# A nanobody against YaaA, side chain by side chain

We begin with a 120-residue nanobody set against the helices and loops of its target, the S4 domain-containing protein YaaA from Paenibacillus.

Starting design: EVQLVESGGGLVQPGGSLTLSCAASGSSFSLYIMAWYRQAPGKKRELVAEIDTSGKIYYMDSVKGRFTISRDNAKNSVYLQMNSLRAEDTAVYYCAAEKITDDPYDEEHWGQGTLVTVSS

Target: MSSVNPPEDNRKDEQALKPISIQTEYIKLDQFLKLADCVSTGGMAKALLQEGQVRVNGEPEERRGRKLYPGDTVEVEDNGSFEVTAGA

In silico complex, binder last:
């Protein structure tokens, strides 16, 4: 058990990702933030983006119209981390 | 190609009111998300209010109940009615227009700004 030294950091990131299903080929970032209950309006999404609180695939994102496809990840400061998934 | 011109700024006492106007030139005004931003000296520009193409409105918390954004697509104009003004509302106010597109960059246009000073 101890000889297989647990990798101590990677498992936490997996539990932080919440899957959010989309029914379309892609979703724009401001609509995704509404779908994920991070914001109630596109203007609120714009405010978060302008303050640097949103990352897409690990990179800061400023565009509310950024296209997100299944497999993309979105991190929102103080709201958590999400994965875009293809829905049923 | 879209040009935005703000007006209505000025000096007002605390508790007073001002109406800011923003006139847009160019076509397709109804396709733009319209917004007011402000920037006080030494601070970052902040989104004050936004009205989208369907009329859905956002306000920053500190102005809710005091400010009202509206748009008139027939006049290519957006307005900000500011009531119960406080010293903290002192800033240059900017009109902005945004159109979300399918290409990698959204279309965004800014006015030159109008100064609002709230002081005794």
């Amino acid at each position: 058990m101890s000889s297989v030294n647990p990798p101590e950091d990677n498992r936490k990131d997996e539990q932080a990702l919440k899957p959010i299903s989309i029914q379309t080929e892609y979703i724009k970032l401001d609509q995704f933030l509404k779908l994920a209950d991070c914001v109630s309006t596109g203007g609120m999404a714009k405010a978060l983006l302008q303050e640097g609180q949103v990352r897409v695939n690990g990179e800061p994102e400023e565009r509310r119209g950024r296209k997100l496809y299944p497999g993309d990840t979105v991190e929102v400061e103080d709201n958590g981390s999400f994965e875009v998934t293809a829905g049923a | 190609e879209v040009q935005l011109v703000e007006s209505g700024g000025g000096l007002v006492q605390p508790g007073g009111s001002l109406t800011l106007s923003c006139a847009a030139s160019g076509s397709s005004f109804s396709l733009y998300i319209m917004a007011w931003y402000r920037q006080a000296p030494g601070k970052k520009r902040e989104l004050v209010a936004e009205i989208d193409t369907s009329g859905k409105i956002y306000y920053m918390d500190s102005v809710k109940g005091r400010f009202t954004i509206s748009r008139d697509n027939a006049k290519n104009s957006v307005y900000l009615q500011m009531n119960s003004l406080r010293a903290e509302d002192t800033a240059v106010y900017y009109c902005a227009a945004e159109k979300i597109t399918d290409d990698p960059y959204d279309e965004e246009h800014w006015g030159q700004g109008t100064l609002v000073t709230v002081s005794s």

All the structures here are computer models, and every effect on binding is predicted from them rather than measured. Numbering runs sequentially along each chain, with no antibody scheme.

The target offers a surface rich in lysine and arginine, and the binder meets it with acids. In CDR3, Glu98 forms salt bridges with target Lys46 and Arg64, Glu108 with target Lys46, and Asp102 with target Lys28. In CDR2, Glu50 pairs with target Arg64, while Tyr58 lies against a target helix, as do framework Tyr37 and Leu47.

We compare each step with the best design so far, which we call the reference.

## CDR3 beside the target's loops

We first try T101M/Y105Q. The binder's Thr101 only grazes target Lys28, as Tyr105 does target Arg63. Predicted affinity decreases, and we keep the starting design. The variant cannot be placed reliably, so its contacts offer no explanation.

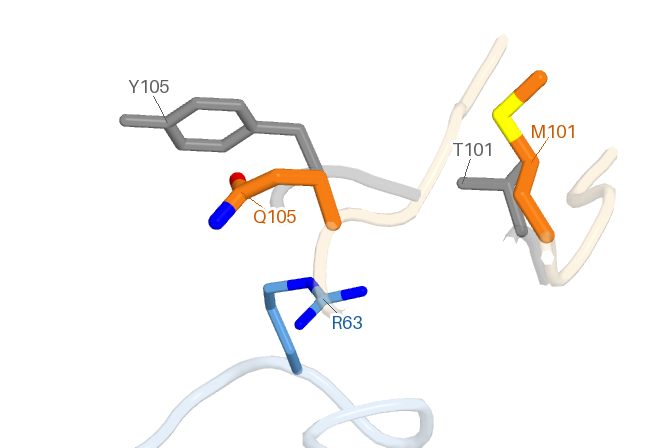
T101M/Y105Q is overlaid on the reference pose near target Arg63, with old side chains gray, new ones orange and target residues blue. Throughout, dashed lines are the polar contacts of just the one model drawn; the discussion ignores those that don't recur across predictions.

## CDR2 near target Thr41

Next comes K56E, at a CDR2 lysine that rests against target Thr41. Predicted affinity increases greatly, and this becomes the reference. Glu56 keeps that contact, forms a salt bridge with target Lys34 and hydrogen-bonds to the backbone of target Gly42. Reversing the charge probably turns a repulsion from that lysine into an attraction.

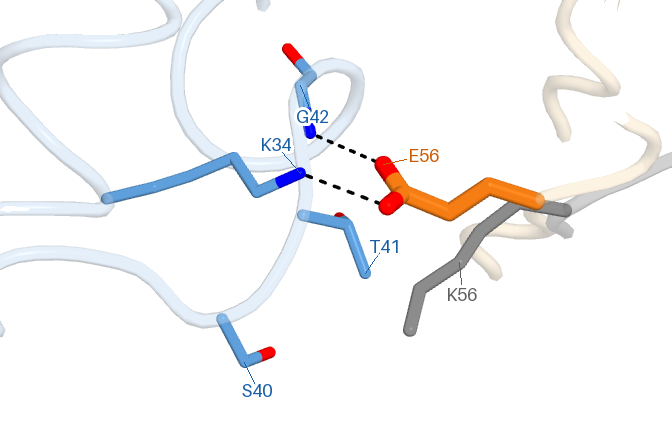
K56E is shown with target Lys34, Ser40, Thr41 and Gly42.

## CDR3 across the basic surface

D106I replaces an aspartate that, in this reference, pairs with target Arg63 and hydrogen-bonds to the backbone of target Gly65. The mutation is predicted to be damaging. Ile106 leans on the arginine but can make neither polar interaction, a likely cost. Contacts also shift elsewhere: target Lys46 trades binder Glu108 for Tyr37 and Glu50.

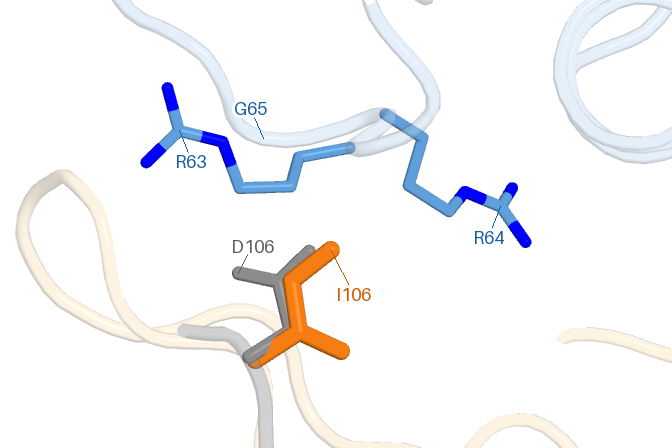
D106I is shown with target Arg63, Arg64 and Gly65.

With Y105T/E108D, we change the tyrosine that brushes target Arg63 and the glutamate that pairs with target Lys46. Predicted affinity decreases sharply, and no dependable pose emerges. The shorter acid or the branched threonine may unsettle the loop, but we cannot separate their effects.

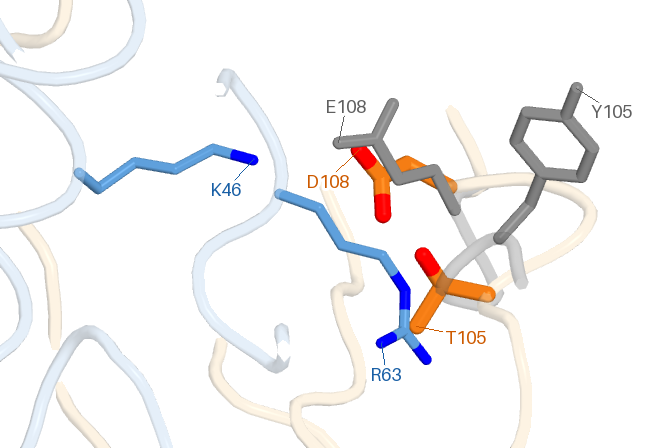
Y105T/E108D is overlaid on the reference pose beside target Lys46 and Arg63.

D106Y returns to the aspartate linking target Arg63 and Gly65. This step is predicted to be severely damaging. Tyr106 finds no lasting partner, binder Pro104 loses its backbone hydrogen bond to target Arg63, and binder Glu98 no longer packs against target Arg64. Together with the isoleucine result, this suggests that a small acid fits here better than a bulkier, uncharged group.

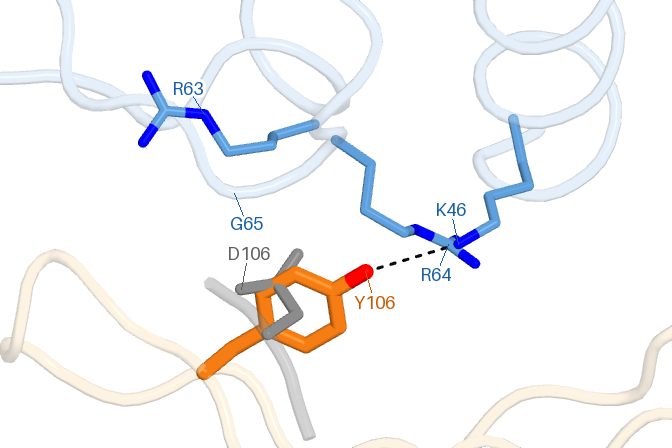
D106Y appears among target Lys46, Arg63, Arg64 and Gly65.

Now E108Q removes the charge from the glutamate paired with target Lys46, while keeping its length. It is predicted to be tolerated, with about the same affinity, and the reference stays. Gln108 only skims the lysine, so this salt bridge seems dispensable, perhaps because binder Glu98 also serves that residue.

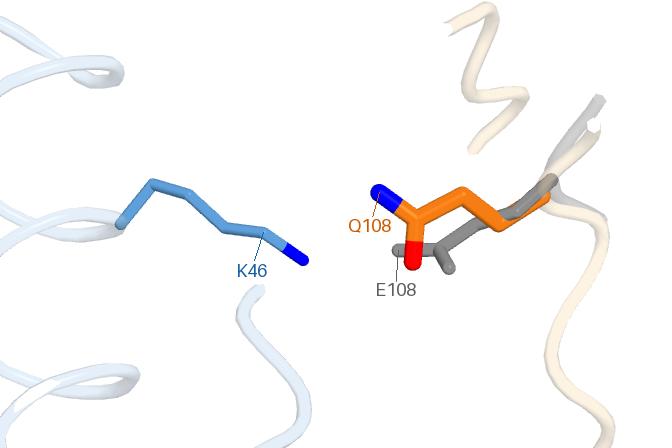
E108Q is shown beside target Lys46.

D102L/D103E changes neighboring aspartates. In this reference, Asp102 lightly contacts target Lys28 and Lys67, and the backbone of Asp103 hydrogen-bonds to target Arg63. Here predicted affinity decreases. Glu103 keeps the backbone bond, while Leu102 merely brushes target Tyr26 and Lys67. Losing an acid near lysines may matter, though the contacts change too little to tell.

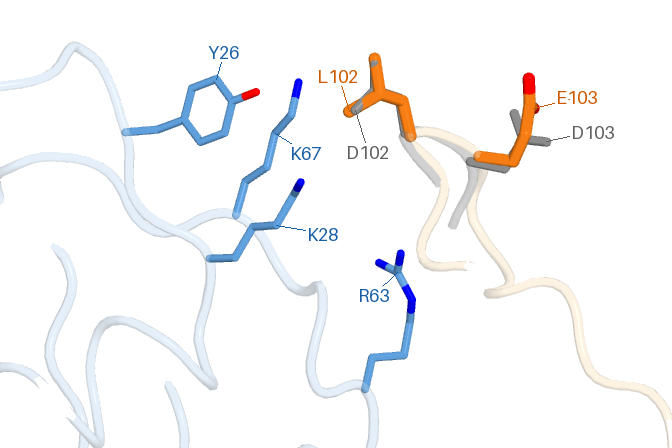
D102L/D103E is shown with target Tyr26, Lys28, Arg63 and Lys67.

Consider E98D, which shortens the glutamate bridging target Lys46 and Arg64 by one carbon. We see a large decrease in predicted affinity, and the binder's placement becomes uncertain. Since the charge is unchanged, the likely issue is reach: aspartate may be too short to serve both partners.

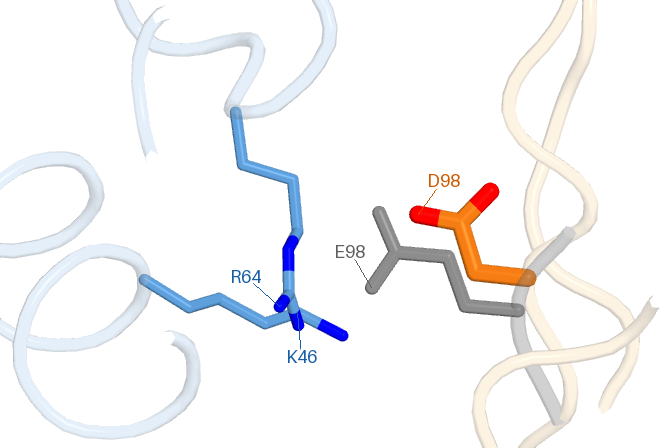
E98D is shown with target Lys46 and Arg64.

In I100E/D106Q, we replace the isoleucine lying against target Lys28 and Arg64, along with the aspartate holding target Arg63 and Gly65. The pair is predicted to be highly damaging and gives no trustworthy pose. The loss of Asp106 is a plausible contributor, given the earlier steps, but either mutation could be responsible.

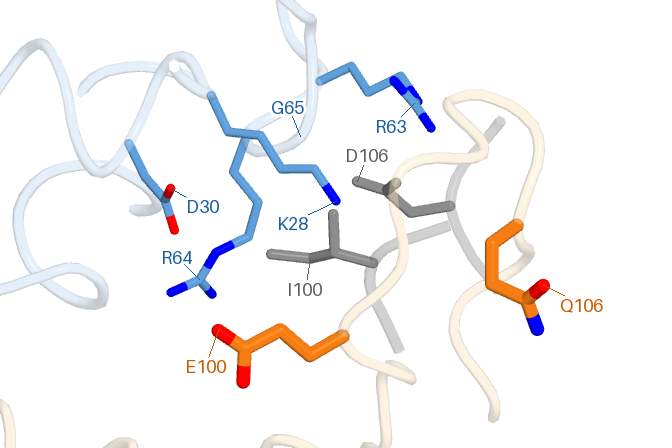
I100E/D106Q is overlaid on the reference pose with target Lys28, Asp30, Arg63, Arg64 and Gly65.

P104D/Y105D alters the stretch facing target Arg63, which Pro104 hydrogen-bonds through its backbone and Tyr105 hardly reaches. This is predicted to be advantageous, and both mutations join K56E in the reference. Asp104 makes a salt bridge with the arginine, Asp105 has no persistent contact, and Asp106 loses its bond to target Gly65. Added negative charge or altered loop flexibility could explain the gain, and neither mutation can take sole credit.

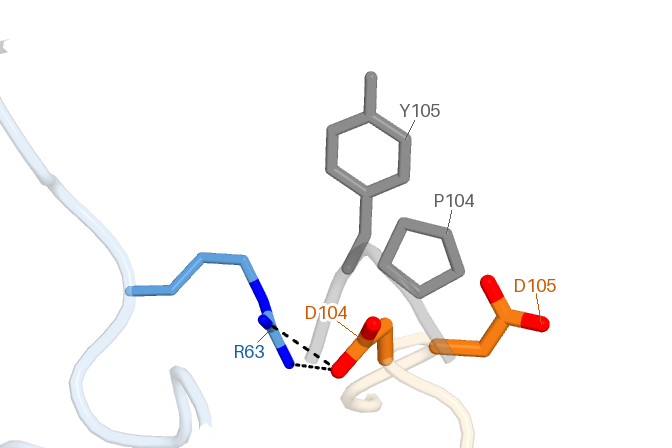
P104D/Y105D is shown beside target Arg63.

On this background we repeat E98D, where the glutamate still spans target Lys46 and Arg64. Again predicted affinity decreases steeply, with no reliable placement. Extra acids elsewhere in the loop apparently cannot make up for the lost reach.

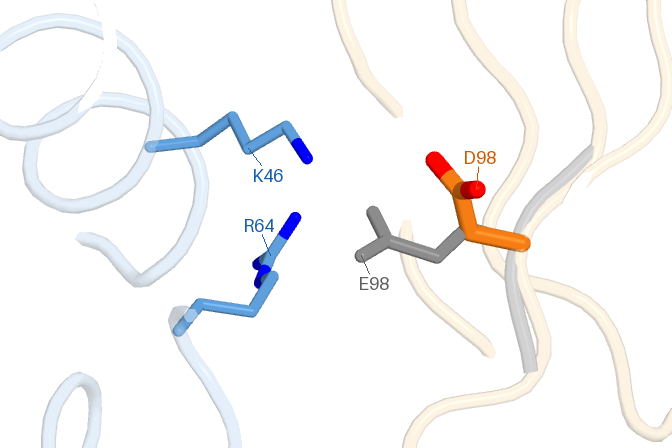
E98D is overlaid on the reference pose with target Lys46 and Arg64.

E98M/D102P changes that same glutamate together with Asp102, which now pairs with target Lys28 and hydrogen-bonds to target Tyr26 and, through its backbone, target Lys67. The combination is predicted to be very damaging, and its pose is unresolved. Methionine has length without charge, while proline restricts the backbone and lacks an amide hydrogen. Either could be the cause.

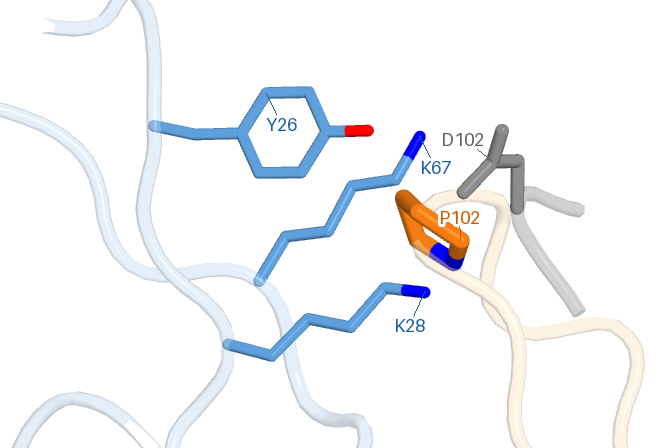
D102P is overlaid on the reference pose with target Tyr26, Lys28 and Lys67.

D104K reverses the charge of the aspartate paired with target Arg63. Predicted affinity is essentially unchanged, and we keep Asp104. The backbones of binder Lys104 and Asp103 now hydrogen-bond to the arginine, which may compensate for the missing salt bridge.

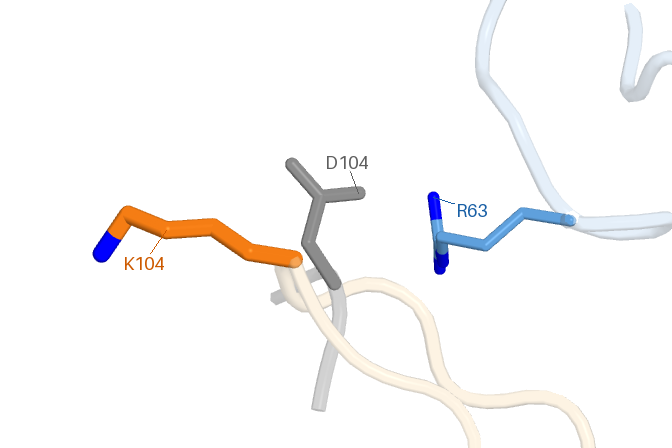
D104K is shown beside target Arg63.

D104N puts a neutral amide in place of that same partner of target Arg63. It too is predicted to be tolerated, leaving the reference as it is. Asn104 hydrogen-bonds to the arginine and rests against it. With acidic, basic and neutral residues faring alike, charge at binder position 104 seems unlikely to explain the gain from P104D/Y105D.

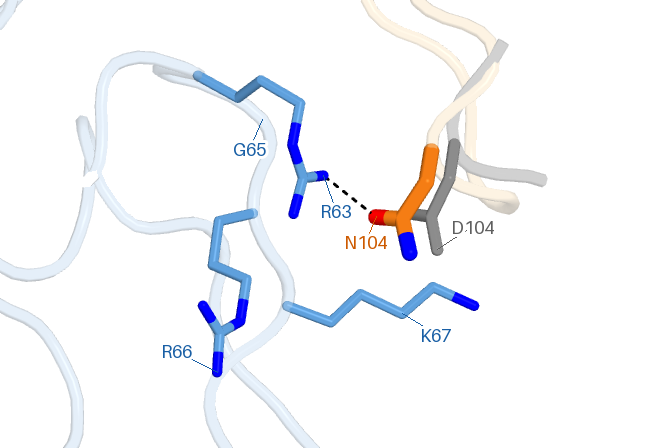
D104N appears with target Arg63, Gly65, Arg66 and Lys67.

## CDR2 along the target helix

I57H changes an isoleucine that makes only glancing contact with target Thr41. The result is a decrease in predicted affinity. His57 touches the threonine just as lightly, so the contacts do not account for it.

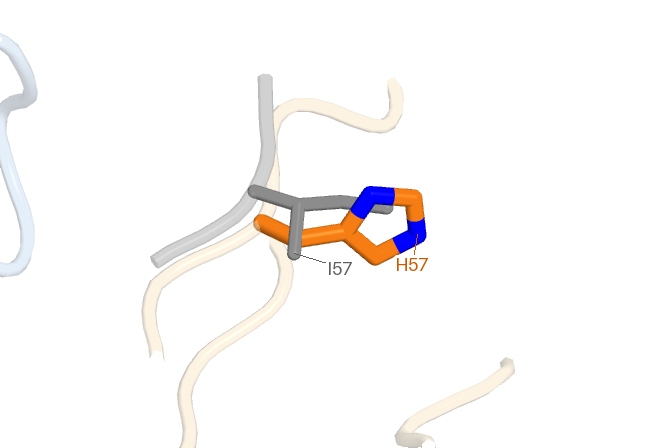
I57H is shown with no target residue near enough to draw.

On either side of that position, we try E56S/Y58L. Glu56 engages target Lys34, Thr41 and Gly42, while Tyr58 covers target Gly43, Met44 and Ala47. Predicted affinity decreases greatly, and the model settles on no convincing pose. Serine cannot make the salt bridge and leucine lacks the flat ring, so both may contribute.

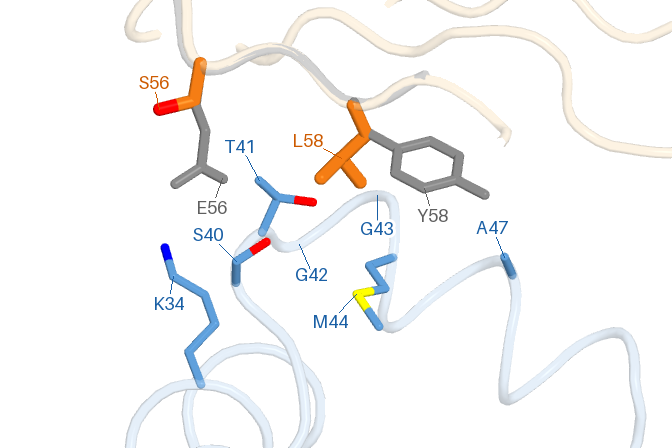
E56S/Y58L is overlaid on the reference pose with target Lys34, Ser40 through Met44, and Ala47.

Y58V changes only the tyrosine over target Gly43, Met44 and Ala47. On its own, it is predicted to be severely damaging, again without a secure pose. Glycine and alanine leave a shallow surface on a helix, which a broad ring can cover and a short valine probably cannot.

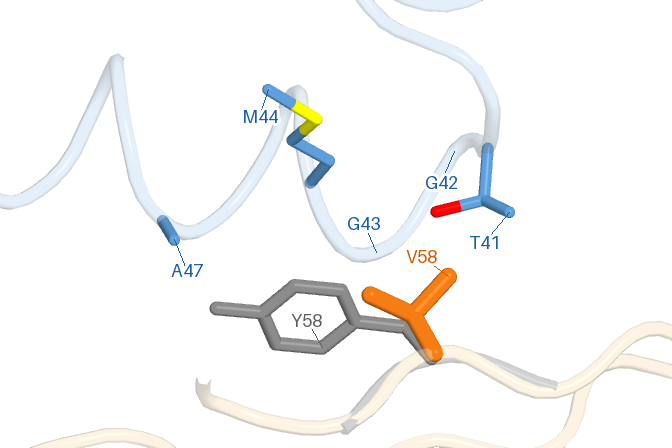
Y58V is overlaid on the reference pose with target Thr41 through Met44, and Ala47.

## CDR3 between target Lys28 and Arg64

I100R replaces the isoleucine resting against target Lys28 and Arg64. Predicted affinity increases, and the mutation enters the reference. Although Arg100 sits close to those positive charges, it forms a salt bridge with target Asp30. The backbone of binder Asp103 gains a hydrogen bond to target Lys28, and binder Asp104 picks up target Arg66 and Lys67, while binder Asp106 loses its salt bridge to target Arg63. The new contacts plausibly outweigh both that loss and the repulsion.

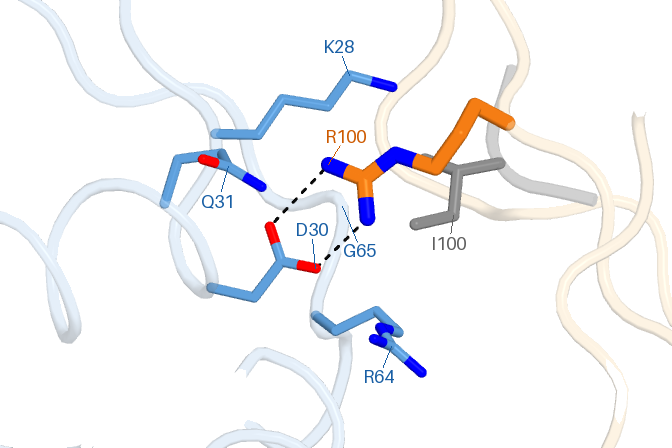
I100R is shown with target Lys28, Asp30, Gln31, Arg64 and Gly65.

## The whole interface

The best design in the series carries K56E/I100R/P104D/Y105D. Its predicted affinity is far above that of the starting design, and its interface is modelled with confidence.

Final design: EVQLVESGGGLVQPGGSLTLSCAASGSSFSLYIMAWYRQAPGKKRELVAEIDTSGEIYYMDSVKGRFTISRDNAKNSVYLQMNSLRAEDTAVYYCAAEKRTDDDDDEEHWGQGTLVTVSS

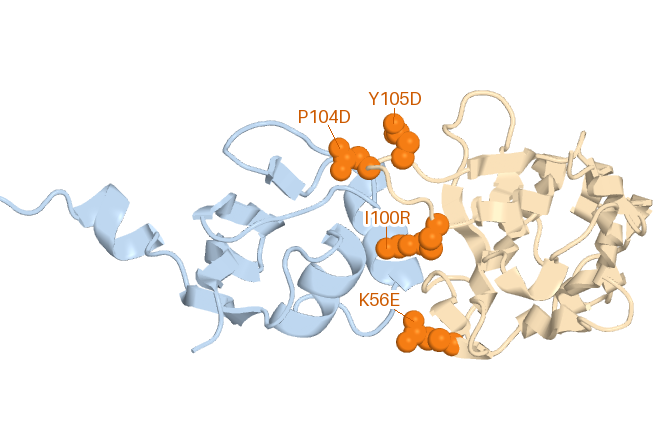
The final complex shows the target in pale blue and the binder in pale orange, with side chains that differ from the start as orange spheres.

So what does this target want from a binder? The predictions favor well-placed acids: a glutamate at binder position 56 for target Lys34, and a full-length glutamate at 98 for target Lys46 and Arg64. They favor tyrosine's ring at 58 against the helix, and arginine over isoleucine at 100, within reach of target Asp30. Binder Leu47 and Glu50 also sit in the final interface, though no step tests them.

Binder residues 101 to 104 hold the target's loops largely through backbone hydrogen bonds. Position 104 accepts aspartate, asparagine or lysine, and 108 accepts glutamine, at least before Arg100 is added.

The predictions argue against lysine at 56, histidine at 57, a small aliphatic side chain at 58, a shortened acid at 98 and bulky, uncharged replacements for Asp106. Even on this basic surface, where a charge can reach appears to matter more than how negative the binder is overall.